# Side-chain swaps in a minibinder against RutF

The target was the FMN reductase (NADH) RutF from Pseudomonadota: MSTSSKLQLKTGSSMPRDNSSSEETLGLNRESFRNAMARLGGAVNVVTTDGPAGRGGFTATAVCSVSDTPPTLLVCLNRSASVYDLVKANGKICVNTLSPGQEDIAAIFGGKTPMTERFAVGTWSESRTGVPVLTNAVINFECSIVHSVEMGTHDVLFCRVLAADVDMTAGGLVYFDRRFHGLAASSPA

The starting binder had this sequence: QRLSPRAQRLLDRFLENRNDPDYFSASDSGSGSSSSTSAAAVAAAAFAARLDASGADASDEEAYQEMLEYEEDVEDNFFFNGDGSSSSSYYN

A model of the two together, with the target as the first chain:
Amino acid sequence: MSTSSKLQLKTGSSMPRDNSSSEETLGLNRESFRNAMARLGGAVNVVTTDGPAGRGGFTATAVCSVSDTPPTLLVCLNRSASVYDLVKANGKICVNTLSPGQEDIAAIFGGKTPMTERFAVGTWSESRTGVPVLTNAVINFECSIVHSVEMGTHDVLFCRVLAADVDMTAGGLVYFDRRFHGLAASSPA
Amino acid sequence: QRLSPRAQRLLDRFLENRNDPDYFSASDSGSGSSSSTSAAAVAAAAFAARLDASGADASDEEAYQEMLEYEEDVEDNFFFNGDGSSSSSYYN
Repeated sequence: MSTSSKLQLKTGSSMPRDNSSSEETLGLNRESFRNAMARLGGAVNVVTTDGPAGRGGFTATAVCSVSDTPPTLLVCLNRSASVYDLVKANGKICVNTLSPGQEDIAAIFGGKTPMTERFAVGTWSESRTGVPVLTNAVINFECSIVHSVEMGTHDVLFCRVLAADVDMTAGGLVYFDRRFHGLAASSPA
Repeated sequence: QRLSPRAQRLLDRFLENRNDPDYFSASDSGSGSSSSTSAAAVAAAAFAARLDASGADASDEEAYQEMLEYEEDVEDNFFFNGDGSSSSSYYN
């Protein structure tokens, strides 16, 4: 039983490969990948936009710093999201990083709630560029989209950060292991 | 806000089927500073509250199936960003 096996090797085959089941050749499938991603851990954000194409927003954990010179972050966005055309056409967003107690806002912006009703949850002001800004968020990043790359089902949006407002007294909200985790703020002075 | 008996019944059914009582059990017995809650429970509760606010006429089984779809959409978007827009919603 010590013979080298070639069972995964097919040479000279004229049969094209166009099957989804071959995606599991290394033991990874959609469910196992999602289970792993659930334990990566990340801040919970709601990304908002307004402009010529209209107002909207979506829930995001895939937000990452890119550079501080110039100040740049990225946001991934599903191309099938109802908000996709709004975001792309408006070209400006606010990334609102949530604090403990704002979990329902994440659920509203991540689900099927009609767009006009989403902004009834939470308290919103307007940025100088006309984009909704969530009150009591930990951070509000006001951004313009300067580049995008299509990757599979998503775009990666590279966003120049034009302003960042931070509540130094707020706690953090993290998604980990399919739970929201509140991180306590520093003790008050 | 209190949920109606109907919305509460649907939410209870959802939580029992997922075997995920932590969200509401922790609130009842907590020290007032719970540091974690089930994301699925939060999504289902958000749906239940909006079902009450909308006054939807859907049957309980239809509303429950919509709650399941709502939670799945929200969970997808927690991993990969976006929203779960649907024009055939029974609530507005």

All structures and binding effects described here were inferred by computation, not observed in experiments.

## The binder's strand, helix 3 and tail

The first candidate combined Ser36→Glu with Tyr70→Gln, and the predicted verdict was detrimental. Ser36, on the binder's strand, had hydrogen-bonded to the target's Arg179 and rested against His181. Tyr70, in helix 3, had lain against the target's Gly111 and Lys112 while hydrogen-bonding to Thr113 and the Ala107 backbone. The new complex could not be modelled reliably, and either swap could have been responsible. The starting design remained the parent sequence, meaning the best so far.

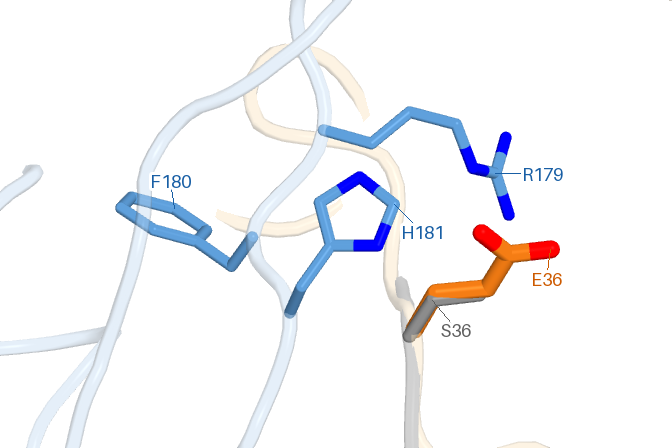
Ser36→Glu near the target's Arg179, Phe180 and His181, with the old side chain in gray, the new one in orange and target residues in blue. In every panel, a dashed line is a polar contact in that particular model; the description keeps to bonds found in a majority of the models.

Predicted affinity after Tyr91→Phe was essentially unchanged. Neither ring at this tail position kept steady contact with RutF, so the hydroxyl probably had little to contribute. The swap was not kept.

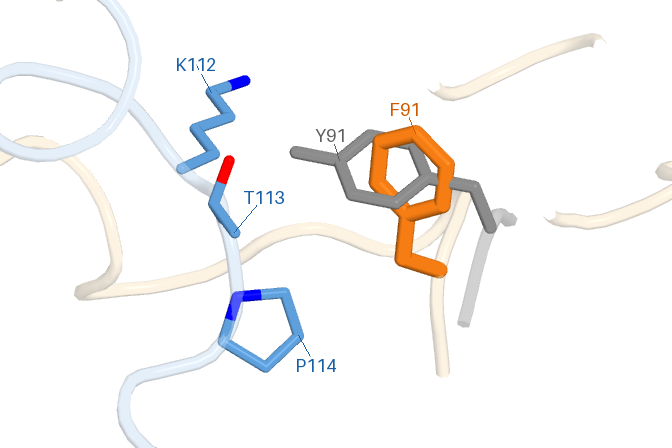
Tyr91→Phe, shown with the target's Lys112, Thr113 and Pro114.

With Tyr70→Lys and Val74→His, modelled recognition deteriorated sharply, and the pair was dropped. Val74, a turn along from Tyr70, had sat against the target's Ala107 and Gly110. Again no reliable pose emerged. Lysine might have been repelled by the target's Lys112, or histidine might have crowded the neighbouring backbone, but the effects could not be separated.

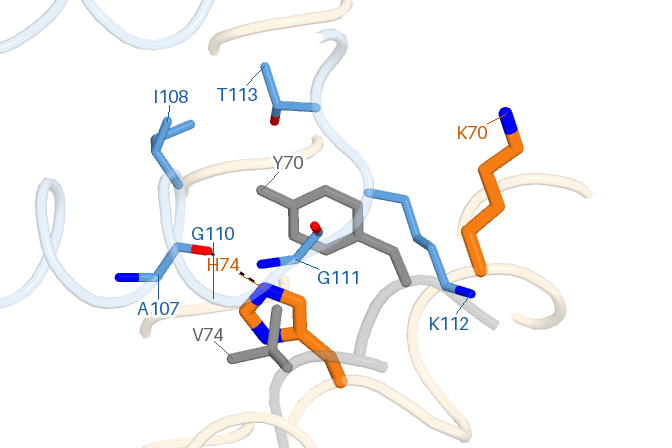
Val74→His and Tyr70→Lys beside the target's Ala107, Ile108 and Gly110 through Thr113.

Carrying Phe79→Leu, the binder was predicted to hold the target more tightly. At the end of helix 3, phenylalanine had touched the target's Arg34, Met37, Ala38, Tyr175 and Arg178. Leucine kept Met37, Ala38 and Tyr175, the more hydrophobic part of that site, while the binder's Phe78 gained contact with the target's Ala107. The smaller side chain may have let the helix settle more comfortably. This candidate became the parent sequence.

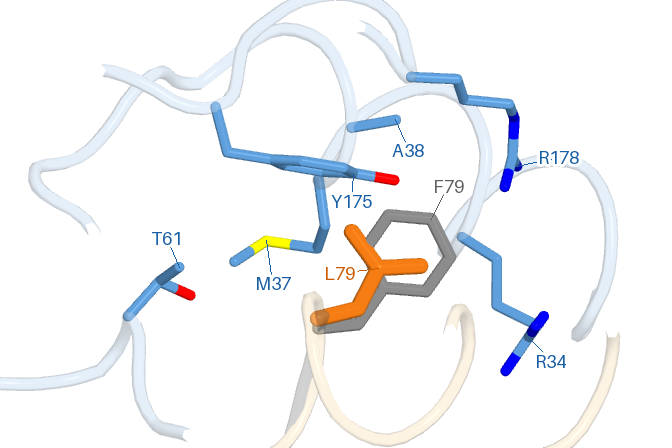
Phe79→Leu among the target's Arg34, Met37, Ala38, Thr61, Tyr175 and Arg178.

## Helix 2 and its neighbours

For Thr37→Val with Ala46→Ile, the computed verdict was beneficial. Valine preserved the binder strand's backbone hydrogen bond to the target's Phe180 and added packing against that residue and Glu103. In helix 2, Ala46 had only grazed the target, whereas isoleucine reached Asp104 and Ile108. Both swaps plausibly buried more nonpolar surface, though neither was tested alone. Both entered the parent sequence.

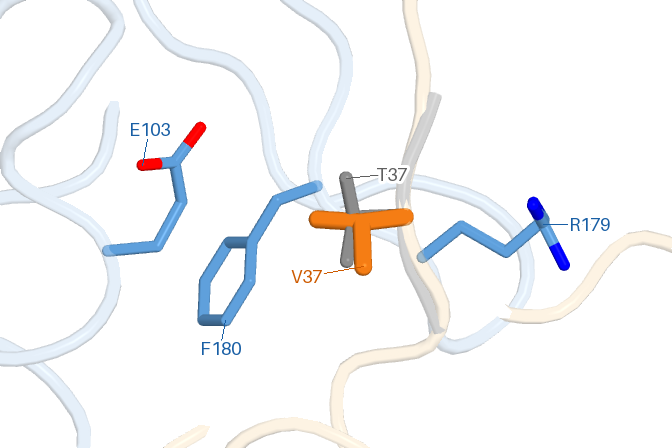
Thr37→Val next to the target's Glu103, Arg179 and Phe180.

Predicted affinity following Ala39→Tyr and Ser86→Asn was much lower, and neither was kept. Binder loop position 86 had no steady contact before or after. Ala39, in helix 2, had nestled against the target's Tyr175 and Phe180, with a backbone hydrogen bond to Arg178. Tyrosine retained these and reached Ala107, but the binder's Val74 lost that same partner and its Gly82 lost a backbone bond to the target's Thr59. The large ring may have displaced other parts of the binder.

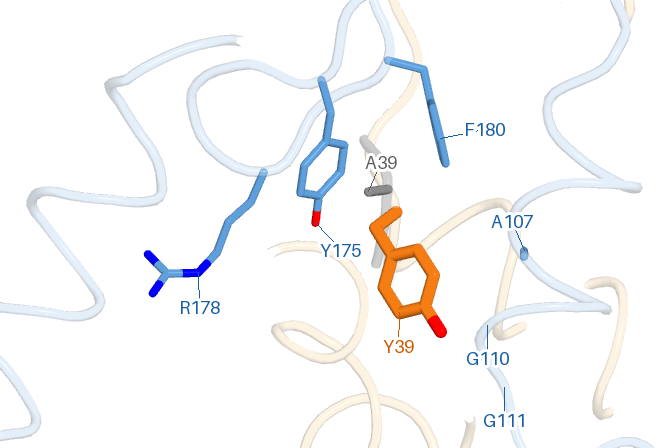
Ala39→Tyr with the target's Ala107, Gly110, Gly111, Tyr175, Arg178 and Phe180.

When Val42→Ser and Arg50→Ala were made in helix 2, modelled recognition continued much as before. Serine gave up valine's packing on the target's Glu103 and Phe180, and alanine lost arginine's contact with Thr113 and its salt bridge to Glu117. Those interactions may have been dispensable, or offset by new packing from the binder's Ile46, Tyr70 and Val74. The parent sequence stayed as it was.

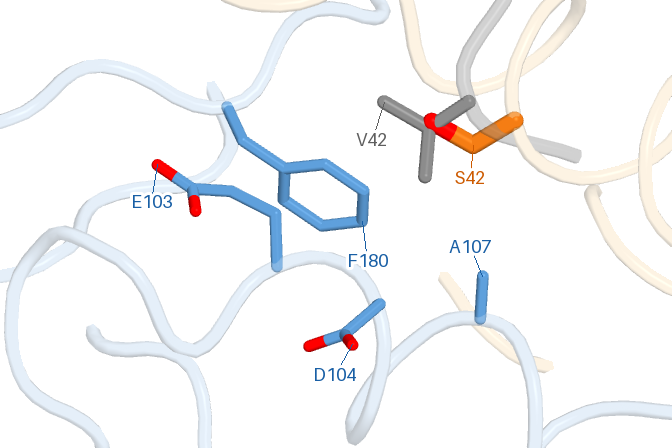
Val42→Ser near the target's Glu103, Asp104, Ala107 and Phe180.

With Ala39→Val alone, the binder was expected to bind more loosely. Valine kept alanine's contacts and added packing on the target's Arg178 and Arg179, while the binder's Val37 lost touch with Glu103. More contact did not mean a better fit: a branched side chain may have been too wide here, and valine also suits helices less well than alanine. Ala39 stayed.

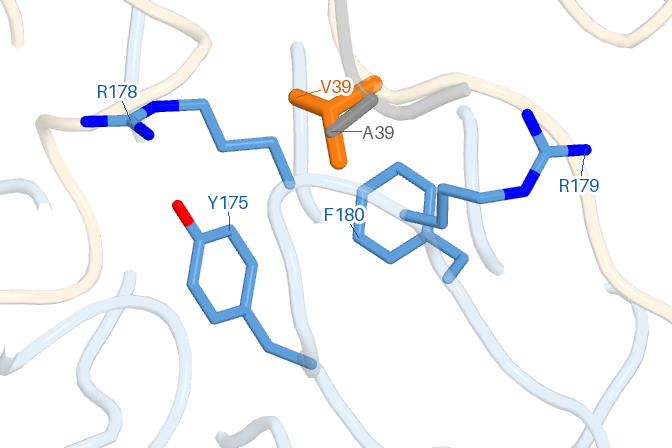
Ala39→Val against the target's Tyr175, Arg178, Arg179 and Phe180.

Ala39→Ser together with Leu79→Lys was computed to be detrimental and was discarded. Serine kept alanine's contacts and added a hydrogen bond to the target's Arg178 backbone. Lysine still touched the target's Met37 and Tyr175 and bonded to the Leu40 backbone, but lost Arg34 and Ala38. The new bonds may not have repaid the cost of putting polar groups, one of them charged, into hydrophobic sites.

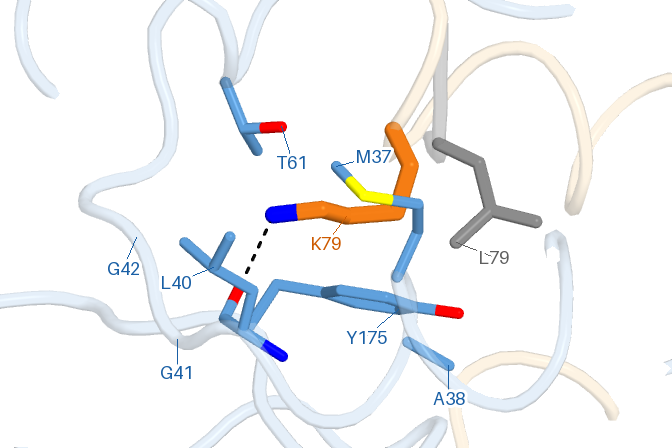
Leu79→Lys with the target's Met37, Ala38, Leu40, Gly41, Gly42, Thr61 and Tyr175.

## The end of helix 3 and the loops

Computed affinity after Phe78→Ile turned out about the same. Phenylalanine had lain against the target's Thr59, Ala106, Ala107, Tyr175 and Phe180. Isoleucine kept only the aromatic partners, along with backbone hydrogen bonding to Thr61. The ring therefore seemed unnecessary, although the swap offered no advantage and was not adopted.

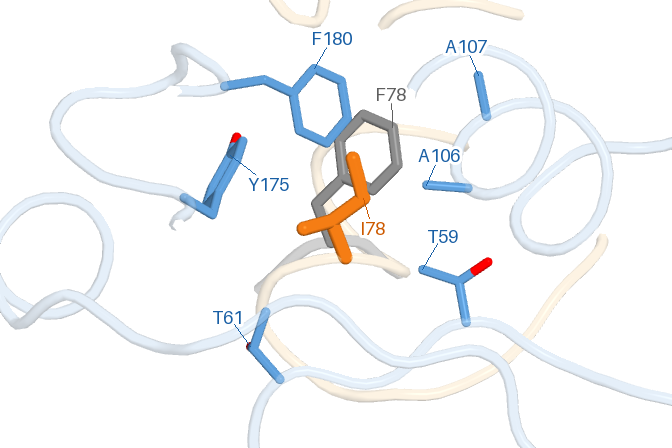
Phe78→Ile among the target's Thr59, Thr61, Ala106, Ala107, Tyr175 and Phe180.

With Asp83→Leu and Ser88→Tyr, recognition was predicted to deteriorate. In the loop after helix 3, Asp83 had formed a salt bridge with the target's Arg118, hydrogen-bonded to Ser82 and touched Val83. Leucine could make none of those polar interactions and lay against the target's Gly111 instead. Ser88 had only brushed the target's Lys112, and tyrosine found no steady partner. Losing the carboxylate was the likelier cause, though it was not isolated. The parent sequence was retained.

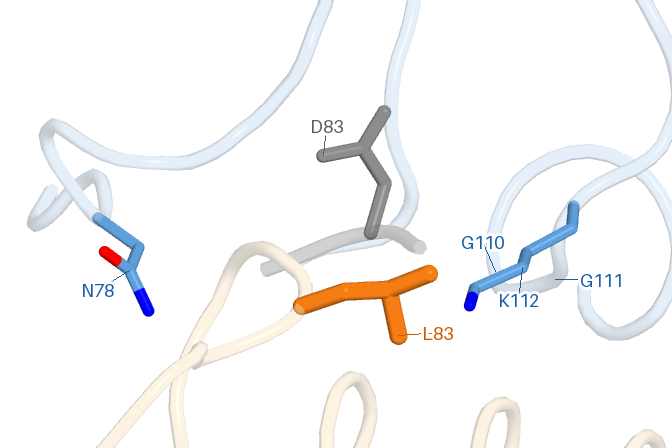
Asp83→Leu, with the old binder laid onto the new pose, near the target's Asn78, Gly110, Gly111 and Lys112.

Given Asp20→Ile and Phe78→Leu, the binder was modelled as binding more tightly. The first swap removed a salt bridge from a binder loop to the target's Arg179, with no steady contact replacing it. Leu78 let go of the target's Ala106 and Ala107 but kept Tyr175, Phe180, the backbone bond to Thr61 and, unlike isoleucine, packing on Thr59. The binder's Tyr70 also regained contact with the target's Lys112 and Thr113. Leucine may have fitted the pocket better, but the credit belonged to the pair, which was carried into the parent sequence.

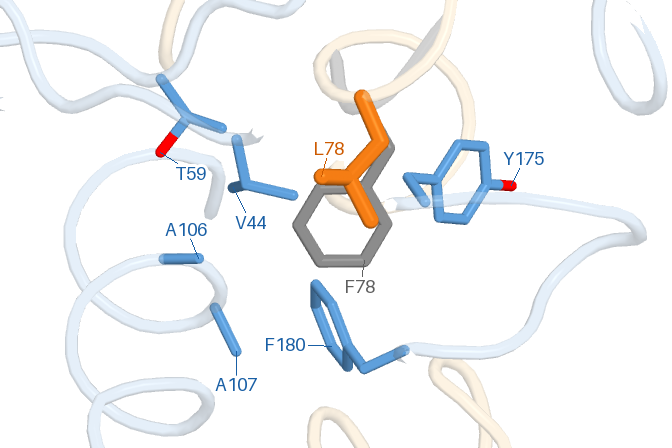
Phe78→Leu among the target's Val44, Thr59, Ala106, Ala107, Tyr175 and Phe180.

## Across the binder's helices

The predicted verdict on Val42→Tyr was detrimental. Valine had touched the target's Glu103 and Phe180, whereas tyrosine left Phe180 and lay against Glu103 and Asp104. Since serine had also lost Phe180 without an evident penalty, bulk beside the acidic residues seemed a better explanation than the missing contact. Val42 stayed.

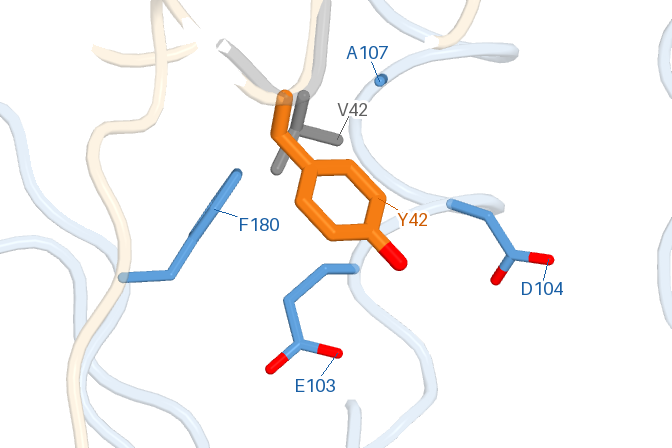
Val42→Tyr near the target's Glu103, Asp104, Ala107 and Phe180.

Modelled affinity following Arg6→Glu and Arg50→Leu was about level, and neither was adopted. Position 6, in helix 1, had no steady target contact either way. Leu50 still touched the target's Thr113 but lost the Glu117 salt bridge, while the binder's Glu69 formed one with the target's Lys112. As with alanine at position 50, the Glu117 bridge appeared expendable.

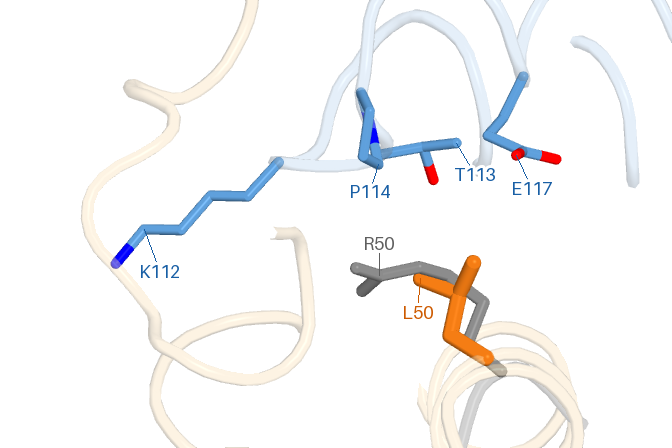
Arg50→Leu with the target's Lys112, Thr113, Pro114 and Glu117.

Once Tyr70→Trp and Leu79→Phe were introduced, computed recognition deteriorated. Tryptophan rested on the target's Lys112 and Thr113 but lost Gly111 and the hydrogen bonds to Ala107 and Thr113, which suggested a role for tyrosine's hydroxyl. Phe79 regained the target's Arg178, yet it reversed an earlier favorable swap, so tryptophan could not be blamed alone. Both were rejected.

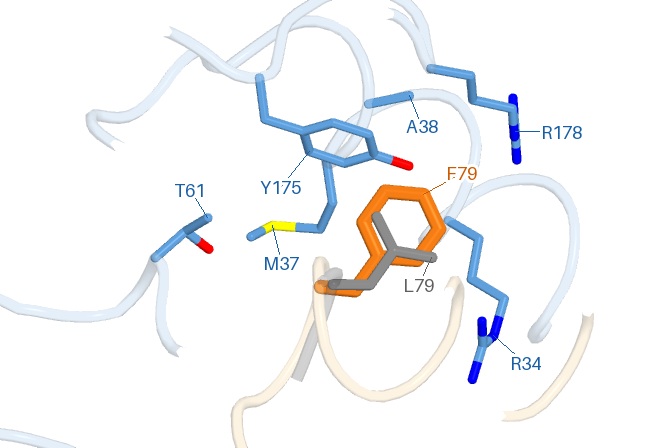
Leu79→Phe among the target's Arg34, Met37, Ala38, Thr61, Tyr175 and Arg178.

With Ala39→Phe and Asn77→Asp, the binder was expected to bind more loosely, and the parent sequence stood. Phe39 reached no partners beyond alanine's. In helix 3, Asn77 had touched and hydrogen-bonded to the target's Gly110, whereas aspartate bonded to the Gly111 backbone. The binder's Tyr70 also lost its hold on the target's Gly111, Lys112 and Thr113. Crowding at position 39 or the new charge could have shifted the helix.

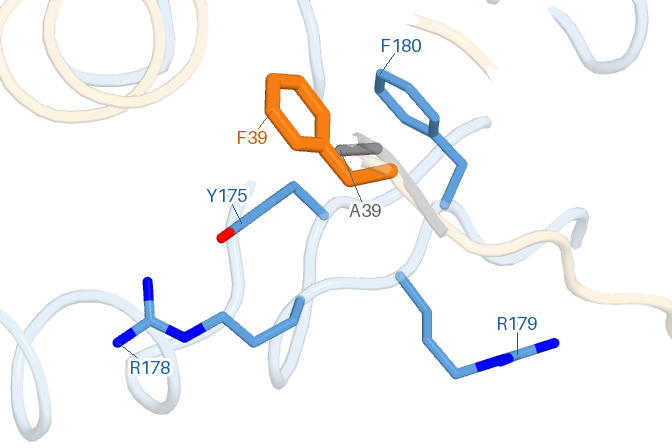
Ala39→Phe against the target's Tyr175, Arg178, Arg179 and Phe180.

## What RutF asked of a binder

The best design carried Asp20→Ile, Thr37→Val, Ala46→Ile, Phe78→Leu and Phe79→Leu. It was predicted to bind far better than the start, with a confidently modelled interface.

Its sequence was: QRLSPRAQRLLDRFLENRNIPDYFSASDSGSGSSSSVSAAAVAAAIFAARLDASGADASDEEAYQEMLEYEEDVEDNLLFNGDGSSSSSYYN

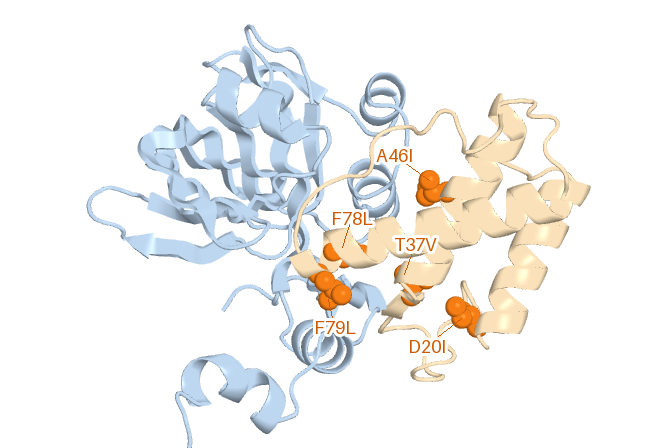
The whole final complex, with the target in pale blue, the binder in pale orange and the side chains that differ from the start as orange spheres.

The predictions favored compact hydrophobic side chains around the target's Tyr175 and Phe180: alanine at binder position 39 and leucine at 78 and 79, with Leu79 also covering the target's Met37 and Ala38. Val37 on the target's Phe180 and Ile46 on its Ile108 were favored as a pair.

Around that core, the models favored keeping the binder's Tyr70 and Asn77 against the target's Ala107–Thr113 stretch, and Asp83 against its Ser82 and Arg118, although these were only changed in paired swaps. Backbone hydrogen bonds tied binder residues 35, 37 and 39 to the target's Gly182, Phe180 and Arg178. The binder's Phe80 on the target's Phe33, Asn81 on its Thr61 and Ala62, and Glu75 and Asp76 on its Arg34 also contributed contacts but were never varied.

Binder positions 6, 50 and 91 appeared tolerant. The predictions argued against anything larger than alanine at 39, tyrosine at 42, phenylalanine at 79 and, less firmly, lysine at 79 or a nonpolar residue at 83. Overall they favored side chains that fitted their site over those that simply touched more of RutF.